Designing a minibinder for a bacterial bifunctional nuclease family protein

The binder covers a mixed surface on its target, a bacterial bifunctional nuclease family protein: strands and a helix near the N-terminus, plus a C-terminal helix and its acidic tail. The binder itself has 68 residues and three helices.

Target sequence: MHKVIVMGITFDSTNNSPVVILKDANNERILPIWIGPFEANSILMELEGIKTPRPMTHDLAKRIIHSLGAKVESVIINDIKDNTFYAQINLVTDGSTTAIDSRPSDAIAIAIRTSSPIYVADHVIAIGHITKDNQETKERVKEFINQLKPEDFINAEDDK

Starting binder: MRRRPPTERDRRIYRGARADIRARAERAGGNVEAFEAEISIAMRRHGASLRAVFRVIRKFERFEREHQ

This is the structural model for those sequences.
């Protein structure tokens, strides 16, 4: 098992899809997971501490879990098959454990709301991770940052 | 088609987010996905909309394709 943290959300413009970026807590491995836009927004809002007037779906899920006397012990990204990631949410009630199958996006969204650890199985991180220090990319990144302009930031209102 | 000029709010977000992105770029270690994640965090911290975040990420991805 590898403990990971959520670095943030990026966007794959080729597939027009958000991507959650997980980082191994103990090394430079990065695991990208393609997710849906609603789940991406949910993750981003919680990472930034943004509150909504009404609970979102993942806030409701947390409230249901807790109202039944359960705690989220952990979330595990436990498998990858045919480029699809699978997850489980581990719940604890009075010392009994229950594992619930989940999409990784939902499991992650719940884990960050409950401050629960996120783990990735050894074979999943081995198959899905990206690791490289690329000097050429570092230099291009600096150039890109210098090219940013105020016009790129128009429509800078908070999403709801 | 004409673009609207940036507001003072837009310019404030730009200044803060760009400085934050620059500071965070070293942590990305030359990894494109890690850098894109740092863009999203920095921009959201400074009040940029999700739409603006995706626009900047798309701009970076075009920049990368053109410089390979």
């Amino acid at each position: 098992m590898h403990k990971v943290i959520v670095m943030g959300i990026t966007f794959d413009s080729t597939n027009n899809s958000p991507v959650v970026i997980l980082k191994d807590a103990n090394n430079e491995r990065i695991l990208p997971i393609w997710i849906g836009p609603f789940e991406a927004n949910s993750i981003l809002m919680e990472l930034e501490g943004i509150k909504t007037p009404r609970p979102m779906t993942h806030d409701l899920a947390k409230r249901i879990i807790h109202s039944l006397g359960a705690k989220v012990e952990s979330v595990i990204i436990n498998d990858i098959k045919d480029n699809t990631f699978y997850a489980q949410i581990n719940l604890v009630t009075d010392g009994s454990t229950t594992a619930i199958d989940s999409r990784p996006s939902d499991a992650i969204a719940i884990a960050i709301r409950t401050s629960s650890p996120i783990y990735v199985a050894d074979h999943v991180i081995a198959i899905g991770h990206i690791t490289k220090d690329n000097q050429e990319t570092k230099e291009r990144v600096k150039e890109f940052i210098n090219q940013l302009k105020p016009e790129d930031f128009i429509n800078a209102e908070d999403d709801k | 088609m004409r673009r609207r000029p940036p507001t003072e709010r837009d310019r404030r977000i730009y200044r803060g987010a760009r400085a934050d992105i620059r500071a965070r770029a070293e942590r990305a270690g030359g990894n494109v996905e890690a850098f894109e994640a740092e863009i999203s965090i920095a921009m959201r911290r400074h009040g940029a909309s999700l739409r603006a975040v995706f626009r900047v990420i798309r701009k970076f991805e075009r920049f990368e394709r053109e410089h390979q």

All structures and binding outcomes here are computed predictions, not measurements. Each candidate is built on the running best, and substitutions always refer to the binder.

What does P5R/A34P/F54E do to predicted binding?

Result: Decline. The candidate cannot be placed reliably on the target. Originally, binder A34 rests on target M7 and binder F54 on target F11. A proline within helix 2, or a charge facing an aromatic ring, could be responsible.

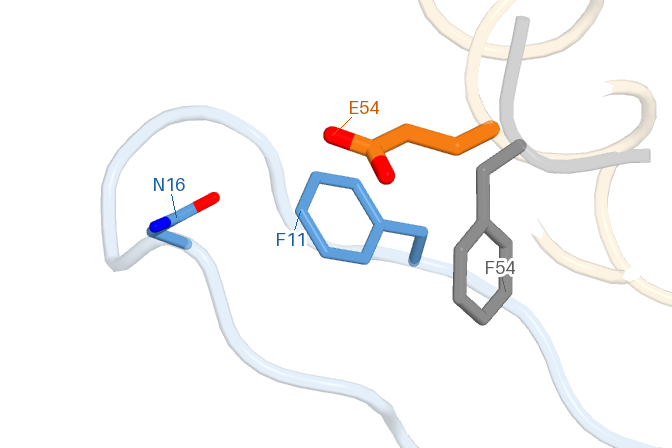
F54E beside target F11 and N16, with the old side chain gray, the new one orange and target residues blue. Here and below, any dashes link polar atoms that lie close in one sampled model; some don't hold up in repeat predictions, and the text doesn't count them.

If we make D10S, do we lose predicted affinity?

Result: No, we gain it, and this becomes the running best. The helix 1 serine keeps aspartate's contact with target I154 and adds a hydrogen bond to target D159. Removing a negative charge beside the acidic tail probably helps.

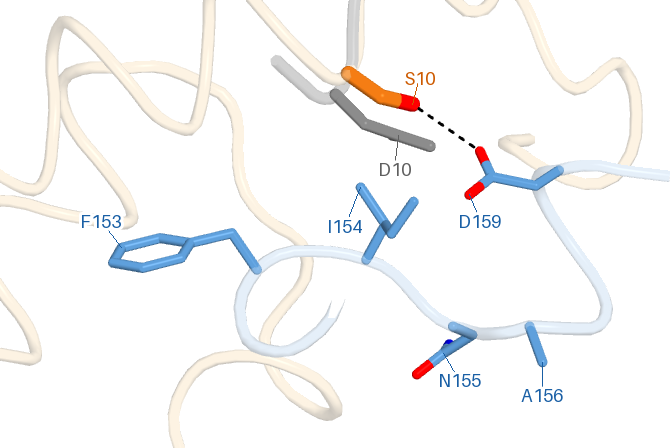
D10S beside target F153, I154 and D159.

Only candidates predicted to bind better are worth keeping. Does A37G/R44L qualify?

Result: It doesn't; predicted binding drops sharply, with no dependable pose. Before the substitutions, binder A37 sits against the target's strands at M7 and G8, and binder R44 against target E48. Which substitution does the damage is unresolved.

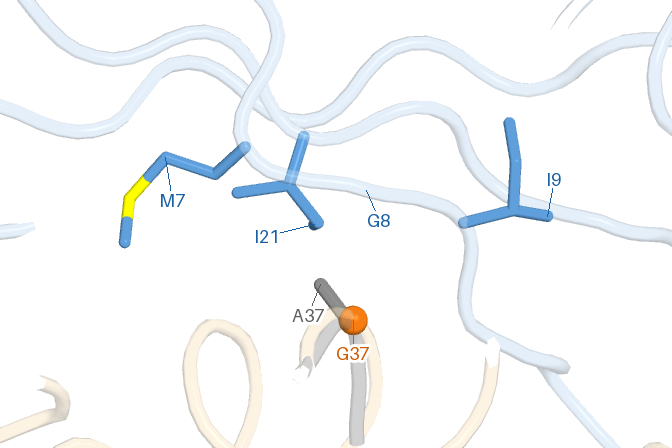
A37G beside target M7, G8, I9 and I21.

How would you sum up the predicted effect of I13F/R18H/F63D?

Result: Steep decline, and the binder's placement becomes uncertain. In the running best, binder R18 hydrogen-bonds to the backbone of target I145, while binder F63 lies across target R140, E143, F144 and Q147. Trading that broad ring for a short acid is a plausible cause, though not an isolated one.

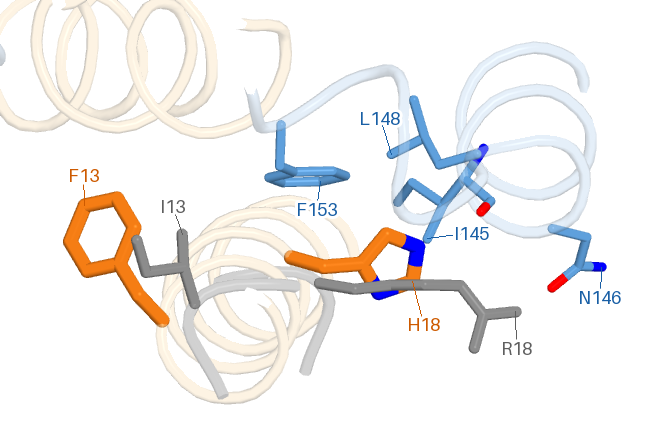
R18H and I13F, laid onto the earlier design's pose, near target I145, N146, L148 and F153.

Does E33L/L50M/E61R cost us predicted affinity?

Result: No, it rises, and all three substitutions carry forward. Binder L33 reaches target I21 as well as I130, a nonpolar patch that should suit leucine. Binder M50 settles against target L44, which leucine only grazes. Binder R61 replaces glutamate's hydrogen bond to target S13 with bonds to target T10 and the F11 backbone. Any of these may contribute.

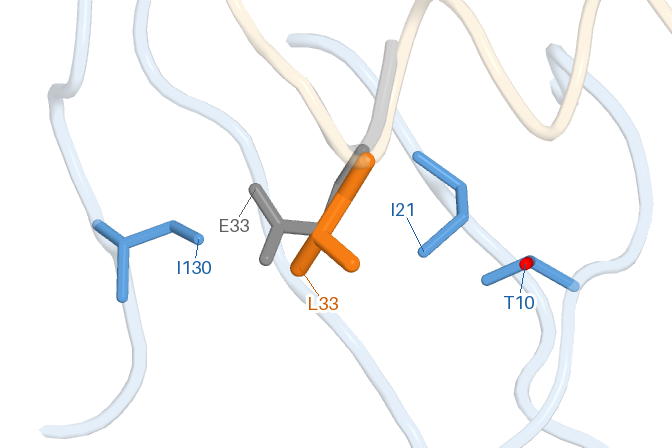
E33L beside target T10, I21 and I130.

With stronger predicted binding as the bar, does R4E/I41R clear it?

Result: It does; predicted binding goes up, giving a new running best. Where isoleucine touches target G8 and L47, binder R41 hydrogen-bonds to the L47 backbone and forms a salt bridge with target E48. This apparently outweighs binder position 4 losing its hold on target I154 and D159.

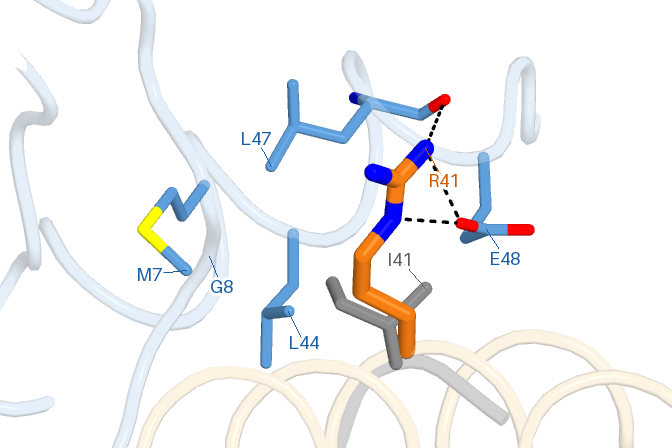
I41R beside target G8, L47 and E48.

What verdict describes the predicted consequence of E4R/I13R/E38Q?

Result: Improvement, and all three are kept. The restored binder R4 regains its salt bridge with target D159. Binder I13 simply rests on target F153, whereas R13 hydrogen-bonds to that residue's backbone and pairs with target D158. Binder Q38 only brushes target M7. Positive charge seems to suit the acidic tail.

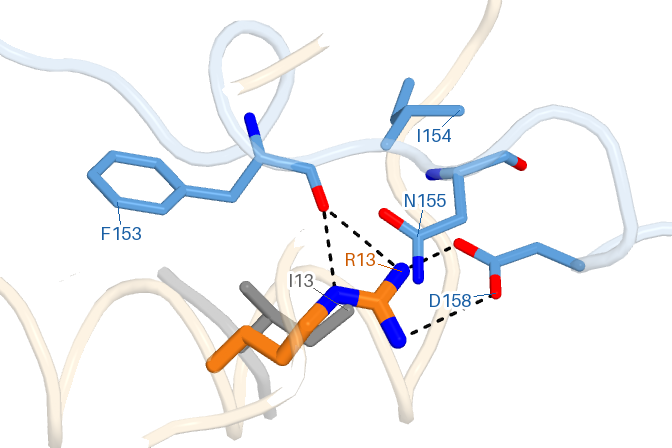
I13R beside target F153, N155 and D158.

If we make R13M/E36L/F63Q, is affinity expected to fall?

Result: Yes, predicted affinity falls a long way. Binder M13 cannot pair with target D158, and binder L36 loses glutamate's hydrogen bond to target T10. Binder Q63 hydrogen-bonds to target Q147 but covers less of that helix than phenylalanine. The blame cannot be divided among them.

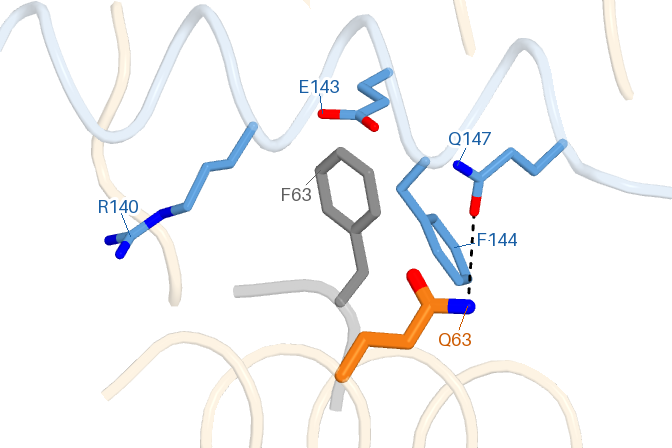
F63Q beside target R140, E143, F144 and Q147.

We can afford only predicted improvements. Does H67N qualify?

Result: It doesn't; predicted binding is flat, so histidine stays. Near the binder's C-terminus, either side chain merely skims target R140, which suggests little is at stake.

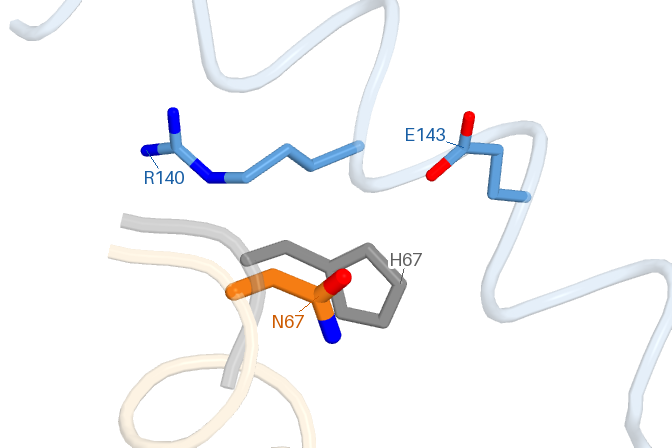
H67N beside target R140 and E143.

Briefly, what does Y14W do to predicted binding?

Result: Decline. Tryptophan still lies on target L148, K149, P150 and F153, but lacks tyrosine's hydrogen bond to the L148 backbone. Neighboring binder R13 also loses its links to target F153, N155 and D158, so the larger ring may unsettle the tail.

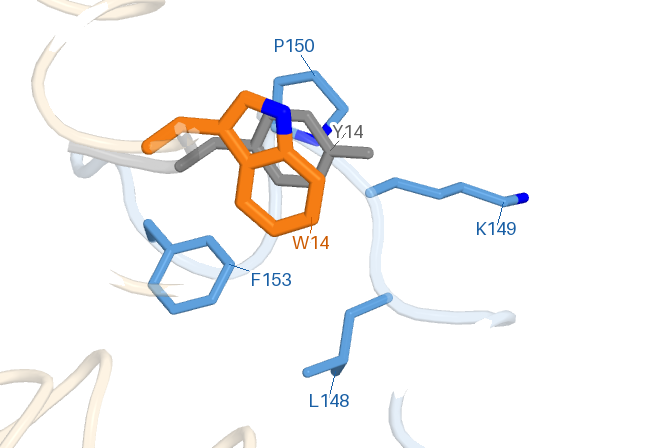
Y14W beside target L148, K149, P150 and F153.

Do we give up predicted affinity with R22A?

Result: No, it holds about level, and the running best is unchanged. Binder R22 leans on target I145, which alanine hardly reaches, so that contact appears dispensable.

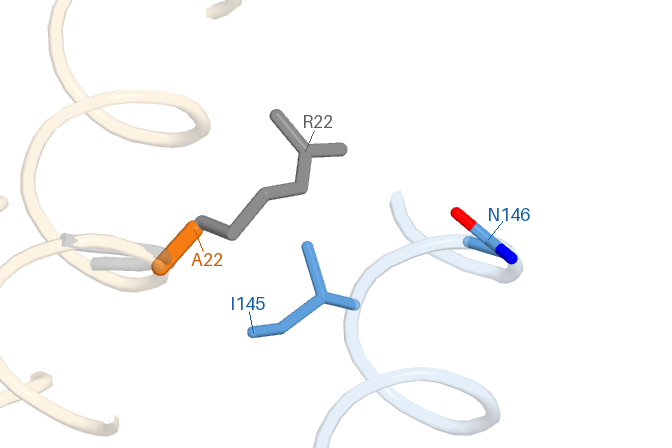
R22A beside target I145 and N146.

Does P5E earn a place by improving predicted binding?

Result: It doesn't; predicted binding is about the same. Proline and glutamate in this binder loop both make only glancing contact with target I154.

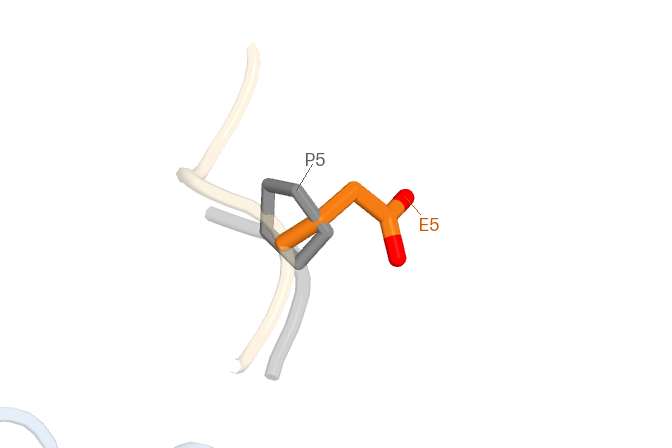
P5E, with no target residue close enough to be drawn.

What is the short verdict on predicted binding for Y14W/E64M?

Result: Steep decline. Tryptophan again comes with the loss of binder R13's bonds to the tail. Binder M64 touches target R140 but cannot reproduce glutamate's salt bridge. Since Y14W alone does less harm, losing that charge pair probably adds to the damage.

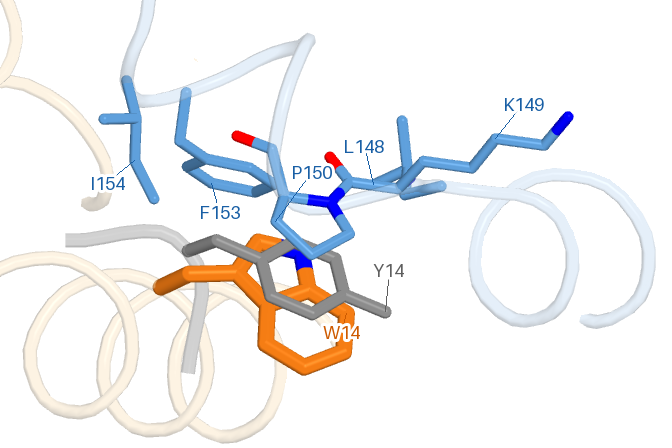
Y14W beside target L148, K149, P150, F153 and I154.

If we make L33M/E64F, do we lose predicted affinity?

Result: Yes, it falls. Binder M33 meets target I21 and I130, where leucine now makes only light contact with the target. Binder F64 lies against target T137 and R140, but the salt bridge to R140 is gone. Added packing seems not to compensate, although neither substitution is tested alone.

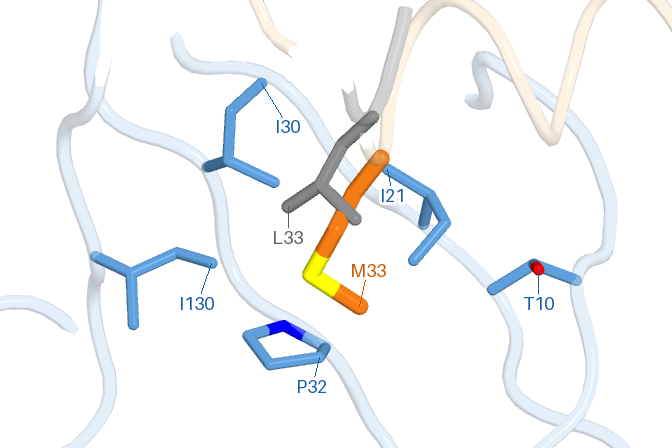
L33M beside target T10, I21, I30 and I130.

Keeping only predicted gains, do we keep A19P/R27L/A37G?

Result: We do; predicted binding goes up, and this becomes the running best. The contacts do not explain why. Binder P19 has no stable target contact, L27 grazes target M7, and G37 touches the target's strand more lightly than alanine. Glycine is tolerated here, so the earlier A37G/R44L drop may reflect R44L or the different surrounding sequence.

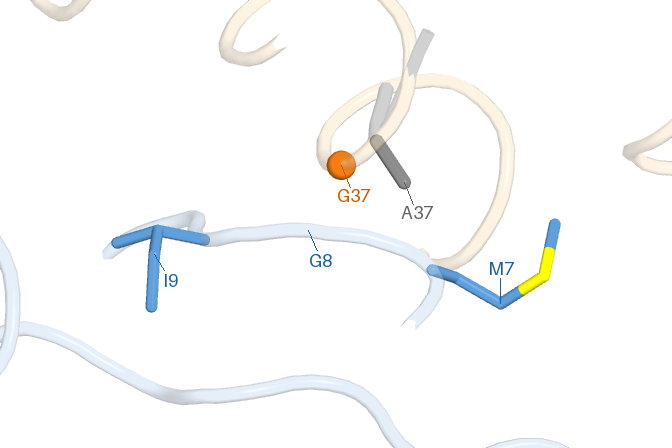
A37G beside target M7, G8 and I9.

How would you sum up the predicted effect of R9Q/L27N/F60D?

Result: Steep decline, with no trustworthy model of the complex. In the running best, binder R9 hydrogen-bonds to the backbone of target D158, and binder F60 presses against target V141 and F144. An aspartate on that hydrophobic face is the likeliest culprit, though the other substitutions may contribute.

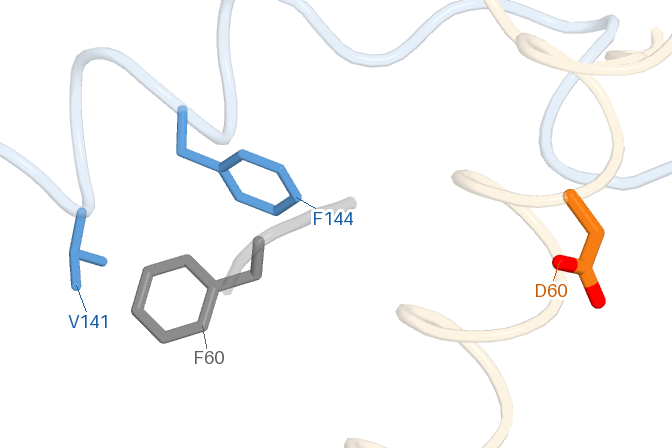
F60D, laid onto the earlier design's pose, beside target V141 and F144.

Does F35V cost us predicted affinity?

Result: Yes, it falls sharply. Binder F35 spans V141, F144 and I145 on the target's C-terminal helix, while valine reaches only target T137 and V141. Binder R18 also loses its hydrogen bond to the target I145 backbone. Being hydrophobic is apparently not enough without the ring's reach.

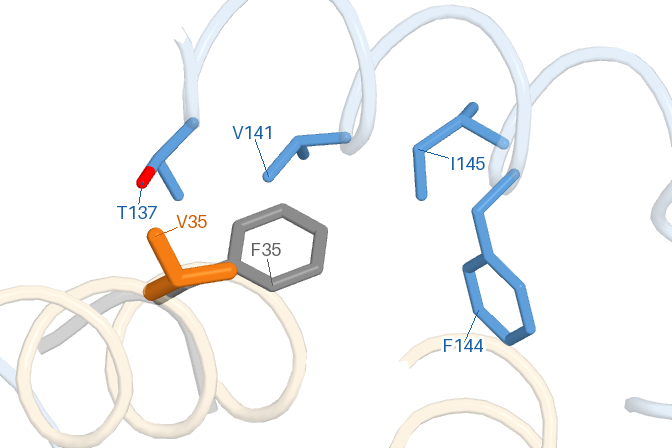
F35V beside target T137, V141, F144 and I145.

With stronger predicted binding as the bar, does S10D/Y14F clear it?

Result: It doesn't; predicted binding is flat. Binder F14 keeps tyrosine's contacts with target L148, K149, P150 and F153, and tyrosine makes no hydrogen bond to the target in this running best. Binder D10 sits near the like charge of target D158, yet the pair shows no net penalty, so serine's earlier advantage may depend on context.

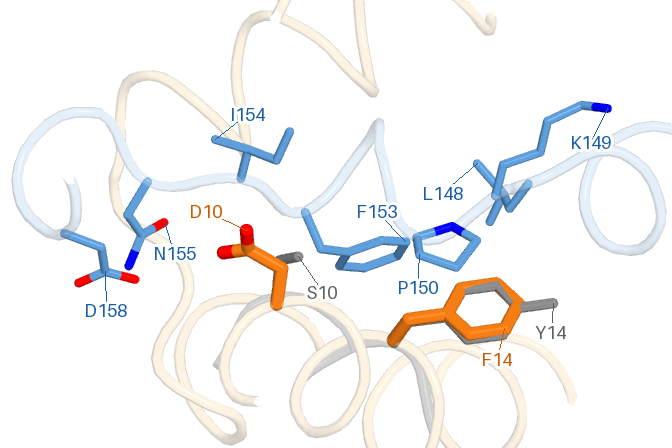
Y14F and S10D beside target L148, P150, F153, I154 and D158.

The overall best is the design reached with A19P/R27L/A37G. It carries D10S/I13R/A19P/R27L/E33L/A37G/E38Q/I41R/L50M/E61R and is predicted to bind far better than the start, with a confidently modeled interface.

Final binder: MRRRPPTERSRRRYRGARPDIRARAELAGGNVLAFEGQISRAMRRHGASMRAVFRVIRKFRRFEREHQ

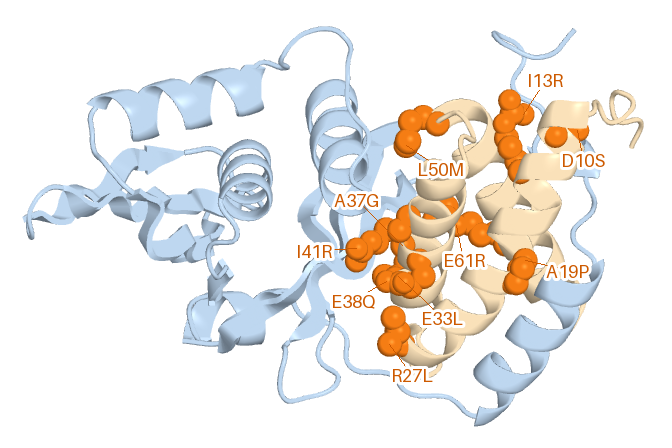
The final complex, with the target pale blue, the binder pale orange and side chains that differ from the start as orange spheres.

What does this target want from a binder? The predictions favor large aromatic side chains against the target helix around F144: phenylalanine at binder position 35 and, on evidence from combined substitutions, at 60 and 63. Binder position 14 suits tyrosine or phenylalanine against target P150 and F153.

Around that core, they favor complementary charges: binder R13 toward target D158, R41 toward target E48, and E64 toward target R140. Nonpolar side chains at binder positions 33 and 50 and a hydrogen-bonding arginine at 61 are favored as a group, while positions 5, 22 and 67 are indifferent to the substitutions tried. The predictions argue against shrinking binder F35, enlarging Y14 to tryptophan, putting acids in place of the interface phenylalanines, or trading the salt bridges at 13 and 64 for hydrophobic contact.